The target was a DUF86 domain-containing protein from Pseudomonadota.

Target sequence: MDKRQRALPLLLADITGAAREIADYVSVGREAFLADRMRQRAVIQCFEVIGEATKKLPDDFRSAHRQLPWRAMAAFRDKLIHDYFEVDLALVWTTASREIAAMLPELERLSSIPDLKKDA

Starting minibinder sequence: SLSPAEQEQKDFMDFYNDAIDKQEKKVEEAEDEEEKEKLKKKLLEILLKMLAGLAGPLEALQKEEAEAAAQ

In silico complex, binder last:
Amino acid sequence: MDKRQRALPLLLADITGAAREIADYVSVGREAFLADRMRQRAVIQCFEVIGEATKKLPDDFRSAHRQLPWRAMAAFRDKLIHDYFEVDLALVWTTASREIAAMLPELERLSSIPDLKKDA
Amino acid sequence: SLSPAEQEQKDFMDFYNDAIDKQEKKVEEAEDEEEKEKLKKKLLEILLKMLAGLAGPLEALQKEEAEAAAQ
């Protein structure tokens, strides 16, 4: 609950953890995903976790790691994106199974880097 | 110097980040709620285009790095 007051590594853990959960939820395949409303809602909730935590990342950290699309990730909390996800489950599937999956290896790397605040 | 995949990734990110910056500023400066909602919709379209295109450049970069490590 107080993750906004936590160090940078906790924000990255939230983002990476949510991305890992998304990978697990989509591992069942597209057909099973589109037939499972609870799984679909769980993925959308993971997008919200990613968006919220990304908005809290320091600007200098995001500028140092421009290989990831922090702006698009932060927008997962945007109401208009949420509205599109509720009416276009194919978009949810593609975002979760392809775009988030492509980012996961880099998120894992960033989450494993020793952080100055983590050492404090 | 950047490799071809590194340059492609940088160009992709620079293009979309610049477009997002400009559009976010327009949203922040708008005072009329109806105009603000139109500008937010345009921002969303830019973000969705970025997401739809992201995996290609990123996978190309990761493939180059894997091939270099195997050398």

All structures and binding effects described here were predicted by computation, and none was measured in an experiment.

## Trial 1: Position 13

Binder methionine 13, which lay in the first helix against the target's loop residues Leu68 and Pro69, was changed to tyrosine. Predicted affinity decreased, and the starting design remained the parent sequence, the best so far and the basis for the next edit. The variant could not be placed reliably on the target, so crowding by the rigid ring was only a possible explanation.

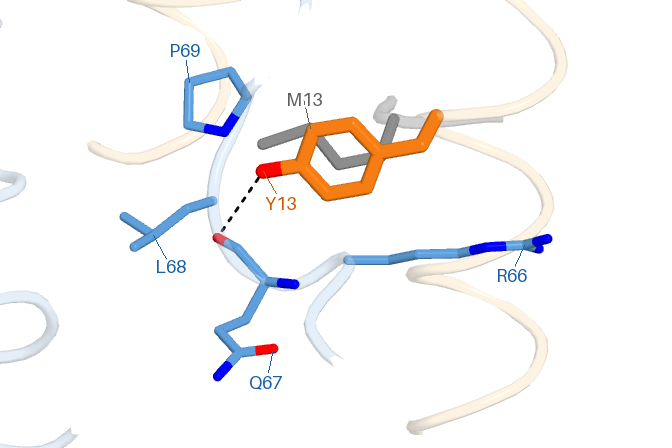
Methionine 13 to tyrosine beside target Arg66, Gln67, Leu68 and Pro69, with the old side chain gray, the new one orange and target residues blue. These views use one predicted model apiece and draw its polar contacts as dashes; the text follows the consensus of the predictions, so the two can differ.

## Trial 2: Position 44

In the binder's second helix, leucine 44 was changed to phenylalanine. The leucine had touched target Leu80, Ile81 and Tyr84. Predicted affinity was essentially unchanged, and the edit was set aside. Phe44 kept Ile81 and Tyr84 but lost Leu80, so the larger hydrophobic group apparently offered no net advantage.

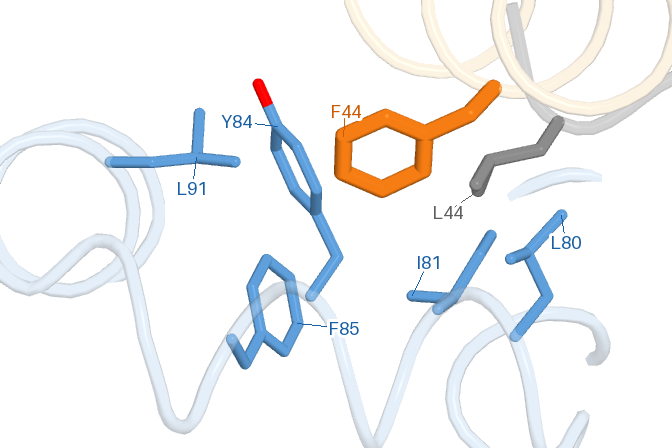
Leucine 44 to phenylalanine, with target Leu80, Ile81 and Tyr84.

## Trial 3: Position 58

Further along the second helix, leucine 58, which rested on target Ala102 and Met103, was changed to phenylalanine. The modelled interface improved, and the edit was kept. Phe58 retained both partners and also reached target Leu68 and Glu106, suggesting that its broad ring bridged the target's helix and loop. Elsewhere, binder Gln9 and Leu48 settled against target Gln67 and Tyr84, respectively, and binder Leu54 gained a backbone hydrogen bond to target Glu99.

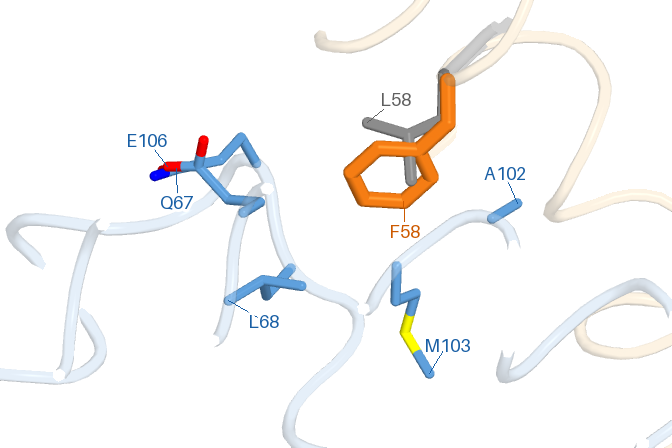
Leucine 58 to phenylalanine, with target Leu68, Ala102, Met103 and Glu106.

## Trial 4: Positions 51 and 54

Two edits were combined in the second helix: leucine 51 to isoleucine and leucine 54 to arginine. Leu51 had contacted target Ala72 and Phe76, while Leu54 had met target Pro69, Glu99 and Met103. Predicted affinity was far lower, and neither edit was retained. No dependable model of the complex emerged. Burying arginine's charge near proline and methionine may have been costly, but isoleucine's different branching could also have contributed.

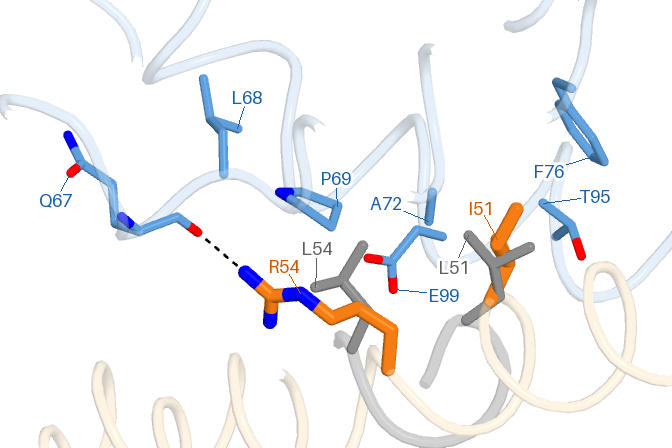
Leucine 51 to isoleucine and leucine 54 to arginine, with target Pro69, Ala72, Phe76 and Glu99.

## Trial 5: Position 54

Binder leucine 54, still against target Pro69, Glu99 and Met103, was changed to valine. This edit was computed to be favorable and entered the parent sequence. Val54 touched the same residues without the backbone hydrogen bond to Glu99, and binder Met50 gained a contact with target Ala72. A shorter nonpolar side chain may have let the helix sit more comfortably.

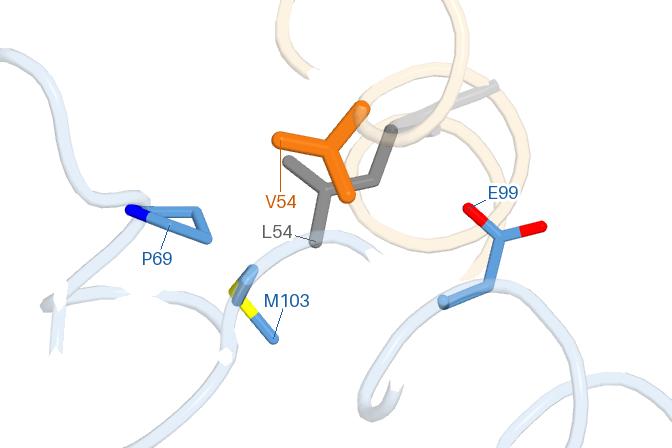
Leucine 54 to valine, with target Pro69, Glu99 and Met103.

## Trial 6: Positions 48 and 62

The second helix received leucine 48 to methionine together with glutamine 62 to phenylalanine. Leu48 had lain against target Phe85 and Leu91, whereas Gln62 had only grazed target Ala102 and Pro105. Predicted affinity increased, and both edits were carried forward.

Met48 occupied a different patch, formed by target Ala75, Phe76 and Lys79, while Phe62 found no consistent partner. Binder Leu51 exchanged target Ala72 for Thr95, and binder Ala55 replaced its backbone hydrogen bond to target Glu99 with a packing contact. The flexible methionine seemed the likelier contributor, although neither edit was tested alone.

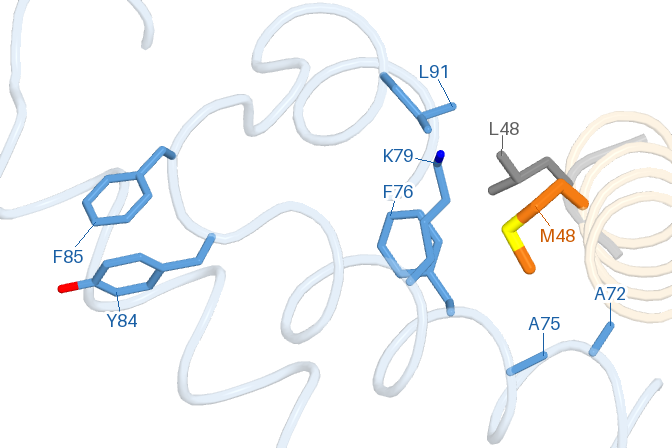
Leucine 48 to methionine, with target Ala75, Phe76, Lys79, Phe85 and Leu91.

## Trial 7: Position 9

Glutamine 9, a first-helix residue hydrogen bonded to the backbone of target Gln67, was changed to leucine. The edit was predicted to improve binding and was adopted. Leucine's side chain could not form that bond and only brushed Gln67, so the contacts did not explain the gain.

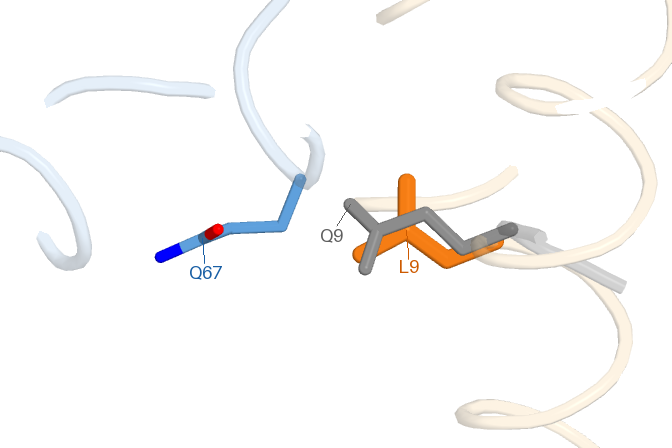
Glutamine 9 to leucine, with target Gln67.

## Trial 8: Position 56

Glycine 56, in the second helix and in marginal contact with target Arg98, was changed to threonine. Predicted affinity stayed about level, so glycine remained. Thr56 formed a hydrogen bond to Arg98, but such a bond competes with water and may have yielded little net benefit.

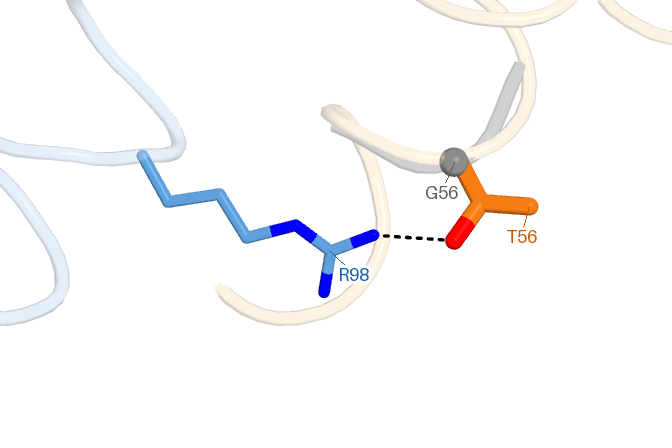
Glycine 56 to threonine, with target Arg98.

## Trial 9: Position 13

Binder methionine 13, which by now touched target Gln67, Leu68 and Pro69, was changed to threonine. The edit was computed to be roughly neutral, and the parent sequence stood. Thr13 reached only Gln67, suggesting that methionine's wider coverage of the loop was dispensable in this background.

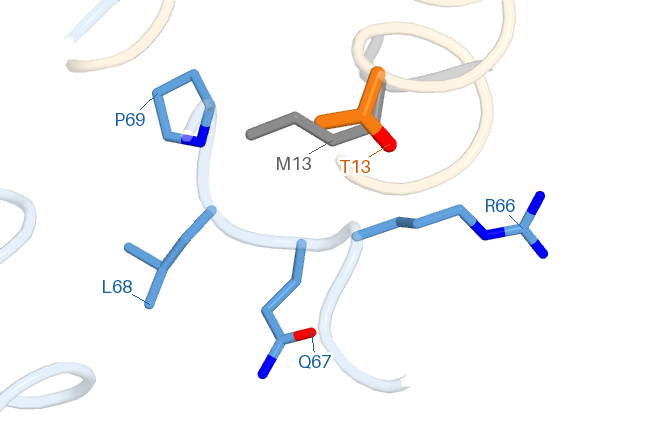
Methionine 13 to threonine, with target Arg66, Gln67, Leu68 and Pro69.

## Trial 10: Positions 20 and 54

Each binder helix received an edit: isoleucine 20 to glutamine and valine 54 to tyrosine. Ile20 had leaned on target Arg71, and Val54 on target Pro69, Glu99 and Met103. Predicted affinity decreased sharply, and the pair was discarded. The binder's placement was too uncertain to assign contacts. Tyrosine may have overfilled a site that suited valine, though the loss of isoleucine's nonpolar surface could not be excluded as a cause.

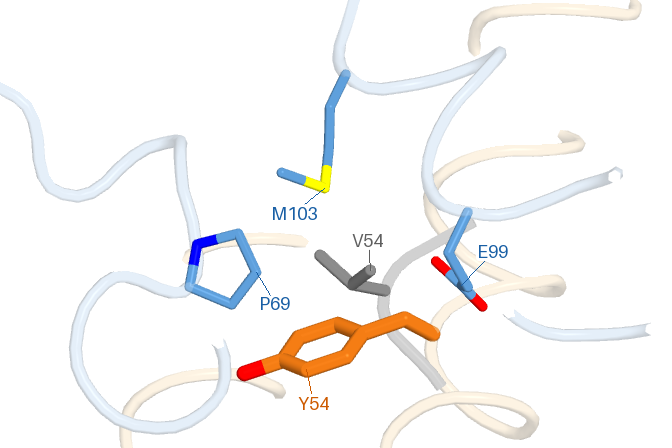
Valine 54 to tyrosine, with target Pro69, Glu99 and Met103.

## Trial 11: Position 13

Binder methionine 13, lying along target Gln67, Leu68 and Pro69, was changed to phenylalanine. The modelled interface deteriorated, so methionine stayed.

Phe13 kept those loop contacts and added target Arg66. However, target Arg71 lost its hydrogen bond with binder Asn17, its packing with binder Ile20 and its salt bridge with binder Asp21. The ring probably shifted the first helix at the expense of these interactions. That reading also fitted the other variants here, since tyrosine was computed to be unfavorable and the small threonine was tolerated.

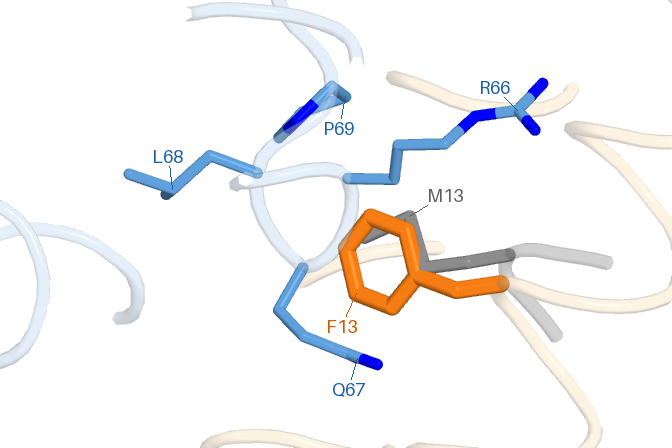
Methionine 13 to phenylalanine, with target Arg66, Gln67, Leu68 and Pro69.

## Trial 12: Position 58

Binder phenylalanine 58, which spanned target Leu68, Ala102, Met103 and Glu106, was changed to glutamine. The edit was predicted to impair binding severely and was dropped. Gln58 gave up that packing for a hydrogen bond to the backbone of target Gln67, and binder Val54 lost touch with target Glu99. Backbone hydrogen bonds also appeared from binder Asn17 to target Arg71 and from binder Ala55 to target Glu99. These polar links apparently could not replace the nonpolar surface buried by the ring.

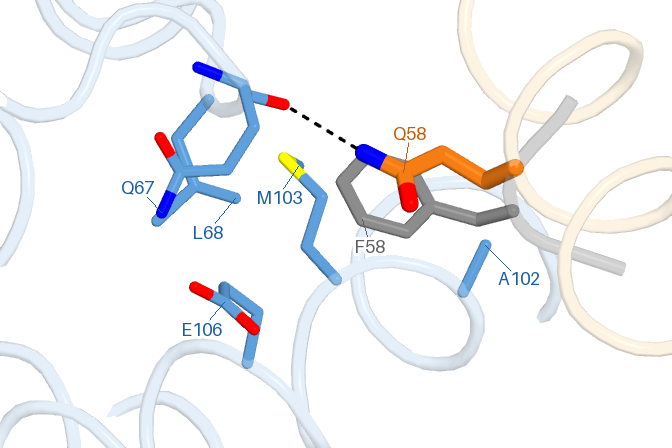
Phenylalanine 58 to glutamine, with target Gln67, Leu68, Ala102, Met103 and Glu106.

## Trial 13: Positions 9, 51 and 62

Three binder edits came together: leucine 9 to tyrosine, leucine 51 to lysine and phenylalanine 62 to aspartate. In the parent sequence, Leu9 skimmed target Gln67, Leu51 sat against target Phe76 and Thr95, and Phe62 now rested on target Pro105. The combination was computed to be strongly unfavorable and was not kept. No bound arrangement could be trusted. Placing lysine's charge in leucine's largely nonpolar site was a plausible cause, but its effect could not be separated from the others.

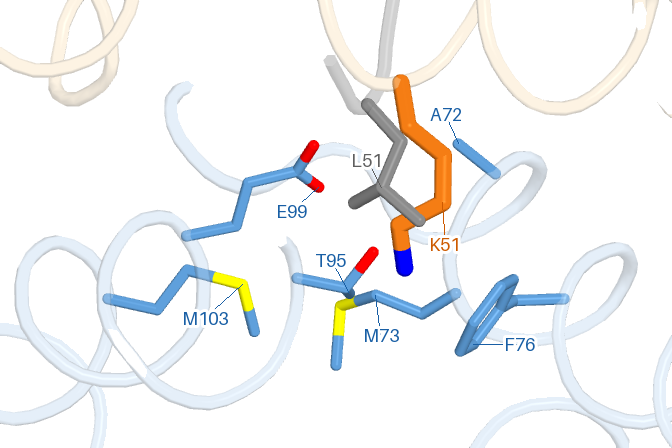
Leucine 51 to lysine, with target Ala72, Met73, Phe76, Thr95, Glu99 and Met103.

## Trial 14: Positions 50, 62 and 65

Three second-helix edits came together: methionine 50 to glutamine, phenylalanine 62 back to glutamine and glutamate 65 to arginine. Met50 had touched target Pro69 and Ala72, Phe62 had touched target Pro105, and Glu65 had lacked a regular partner. Predicted affinity was higher, and the variant became the parent sequence.

Gln50 kept only Pro69, and Gln62 maintained the contact with Pro105. Arg65 formed a salt bridge with target Glu106, although it also approached the positively charged target Arg109. The charge reversal offered a reasonable explanation for the gain, but no variant isolated it.

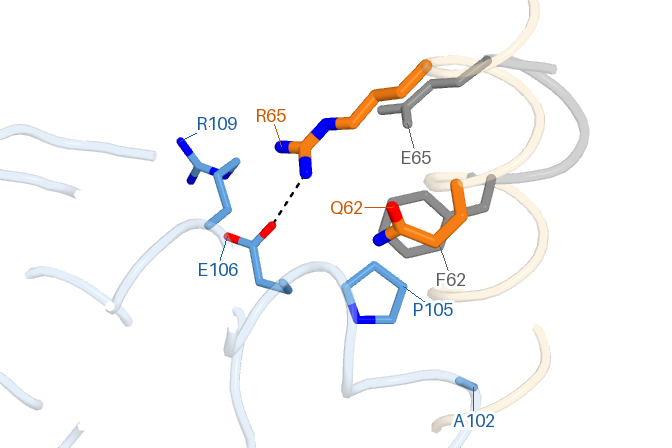
Phenylalanine 62 to glutamine and glutamate 65 to arginine, with target Ala102, Pro105, Glu106 and Arg109.

## Trial 15: Position 47

Leucine 47, which projected from the second helix onto target Arg71, Ala72 and Ala75, was changed to glutamine. Predicted affinity hardly moved, and leucine was retained. Gln47 still met both alanines but not Arg71, which also lost its hydrogen bond with binder Asn17. Glutamine's methylene groups may have supplied enough packing against these small residues.

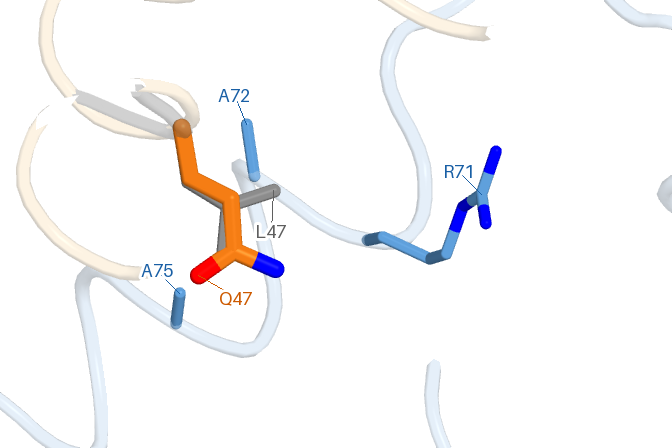
Leucine 47 to glutamine, with target Arg71, Ala72 and Ala75.

## Trial 16: Position 62

Binder glutamine 62, resting on target Pro105, was changed to tyrosine. The modelled interface neither improved nor deteriorated appreciably, and the edit was not adopted. Tyr62 lay against target Pro105 and Glu106 and hydrogen bonded to the latter, while binder Phe58 gained a contact with target Gln67. Why these additions brought no predicted benefit was unclear.

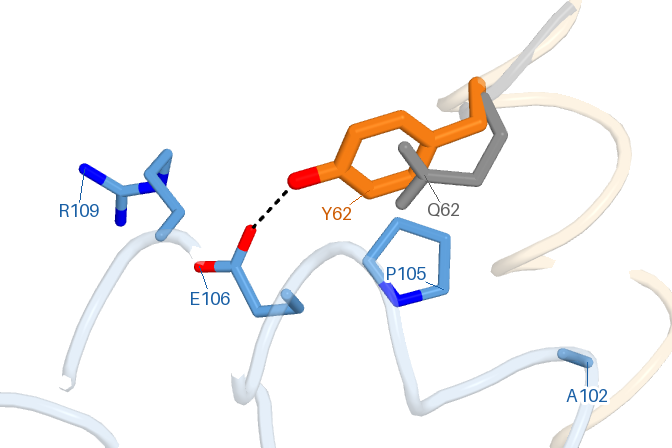
Glutamine 62 to tyrosine, with target Ala102, Pro105, Glu106 and Arg109.

## The resulting design

The best design was the one from trial 14, with a predicted affinity far higher than that of the start and an interface modelled with confidence. It carried glutamine 9 to leucine, leucine 48 to methionine, methionine 50 to glutamine, leucine 54 to valine, leucine 58 to phenylalanine and glutamate 65 to arginine.

Final sequence: SLSPAEQELKDFMDFYNDAIDKQEKKVEEAEDEEEKEKLKKKLLEILMKQLAGVAGPFEALQKERAEAAAQ

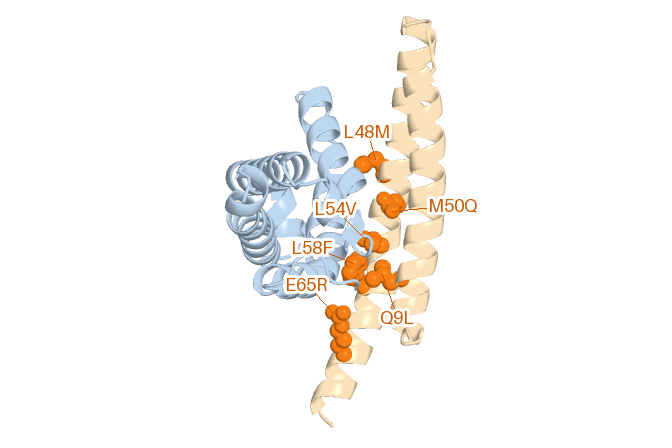
The final complex, with the target pale blue, the binder pale orange and the side chains that differ from the start as orange spheres.

The predictions favored a largely nonpolar face on the binder's second helix, with side chains sized to their sites. The clearest preferences were an aromatic ring at position 58, between target Leu68 and the helix bearing Ala102 and Met103, and a compact valine at position 54, against target Pro69, Glu99 and Met103. Binder Met48 and Leu51 extended this face over target Phe76, although neither position was varied alone.

Polar contacts bordered that face in the model. Binder Asn17, Asp21 and Glu24 engaged target Arg71, with binder Ile20 alongside, while binder Glu59 and Arg65 paired with target Arg98 and Glu106, respectively. Leucine was preferred to glutamine at binder position 9, whereas the single edits at positions 44, 47, 56 and 62 made little difference.

The predictions argued against aromatic rings at binder position 13 and against replacing the ring at 58 with polar glutamine. Less directly, because the evidence came from combined edits, they also favored keeping charge away from position 51 and bulky or charged side chains away from position 54.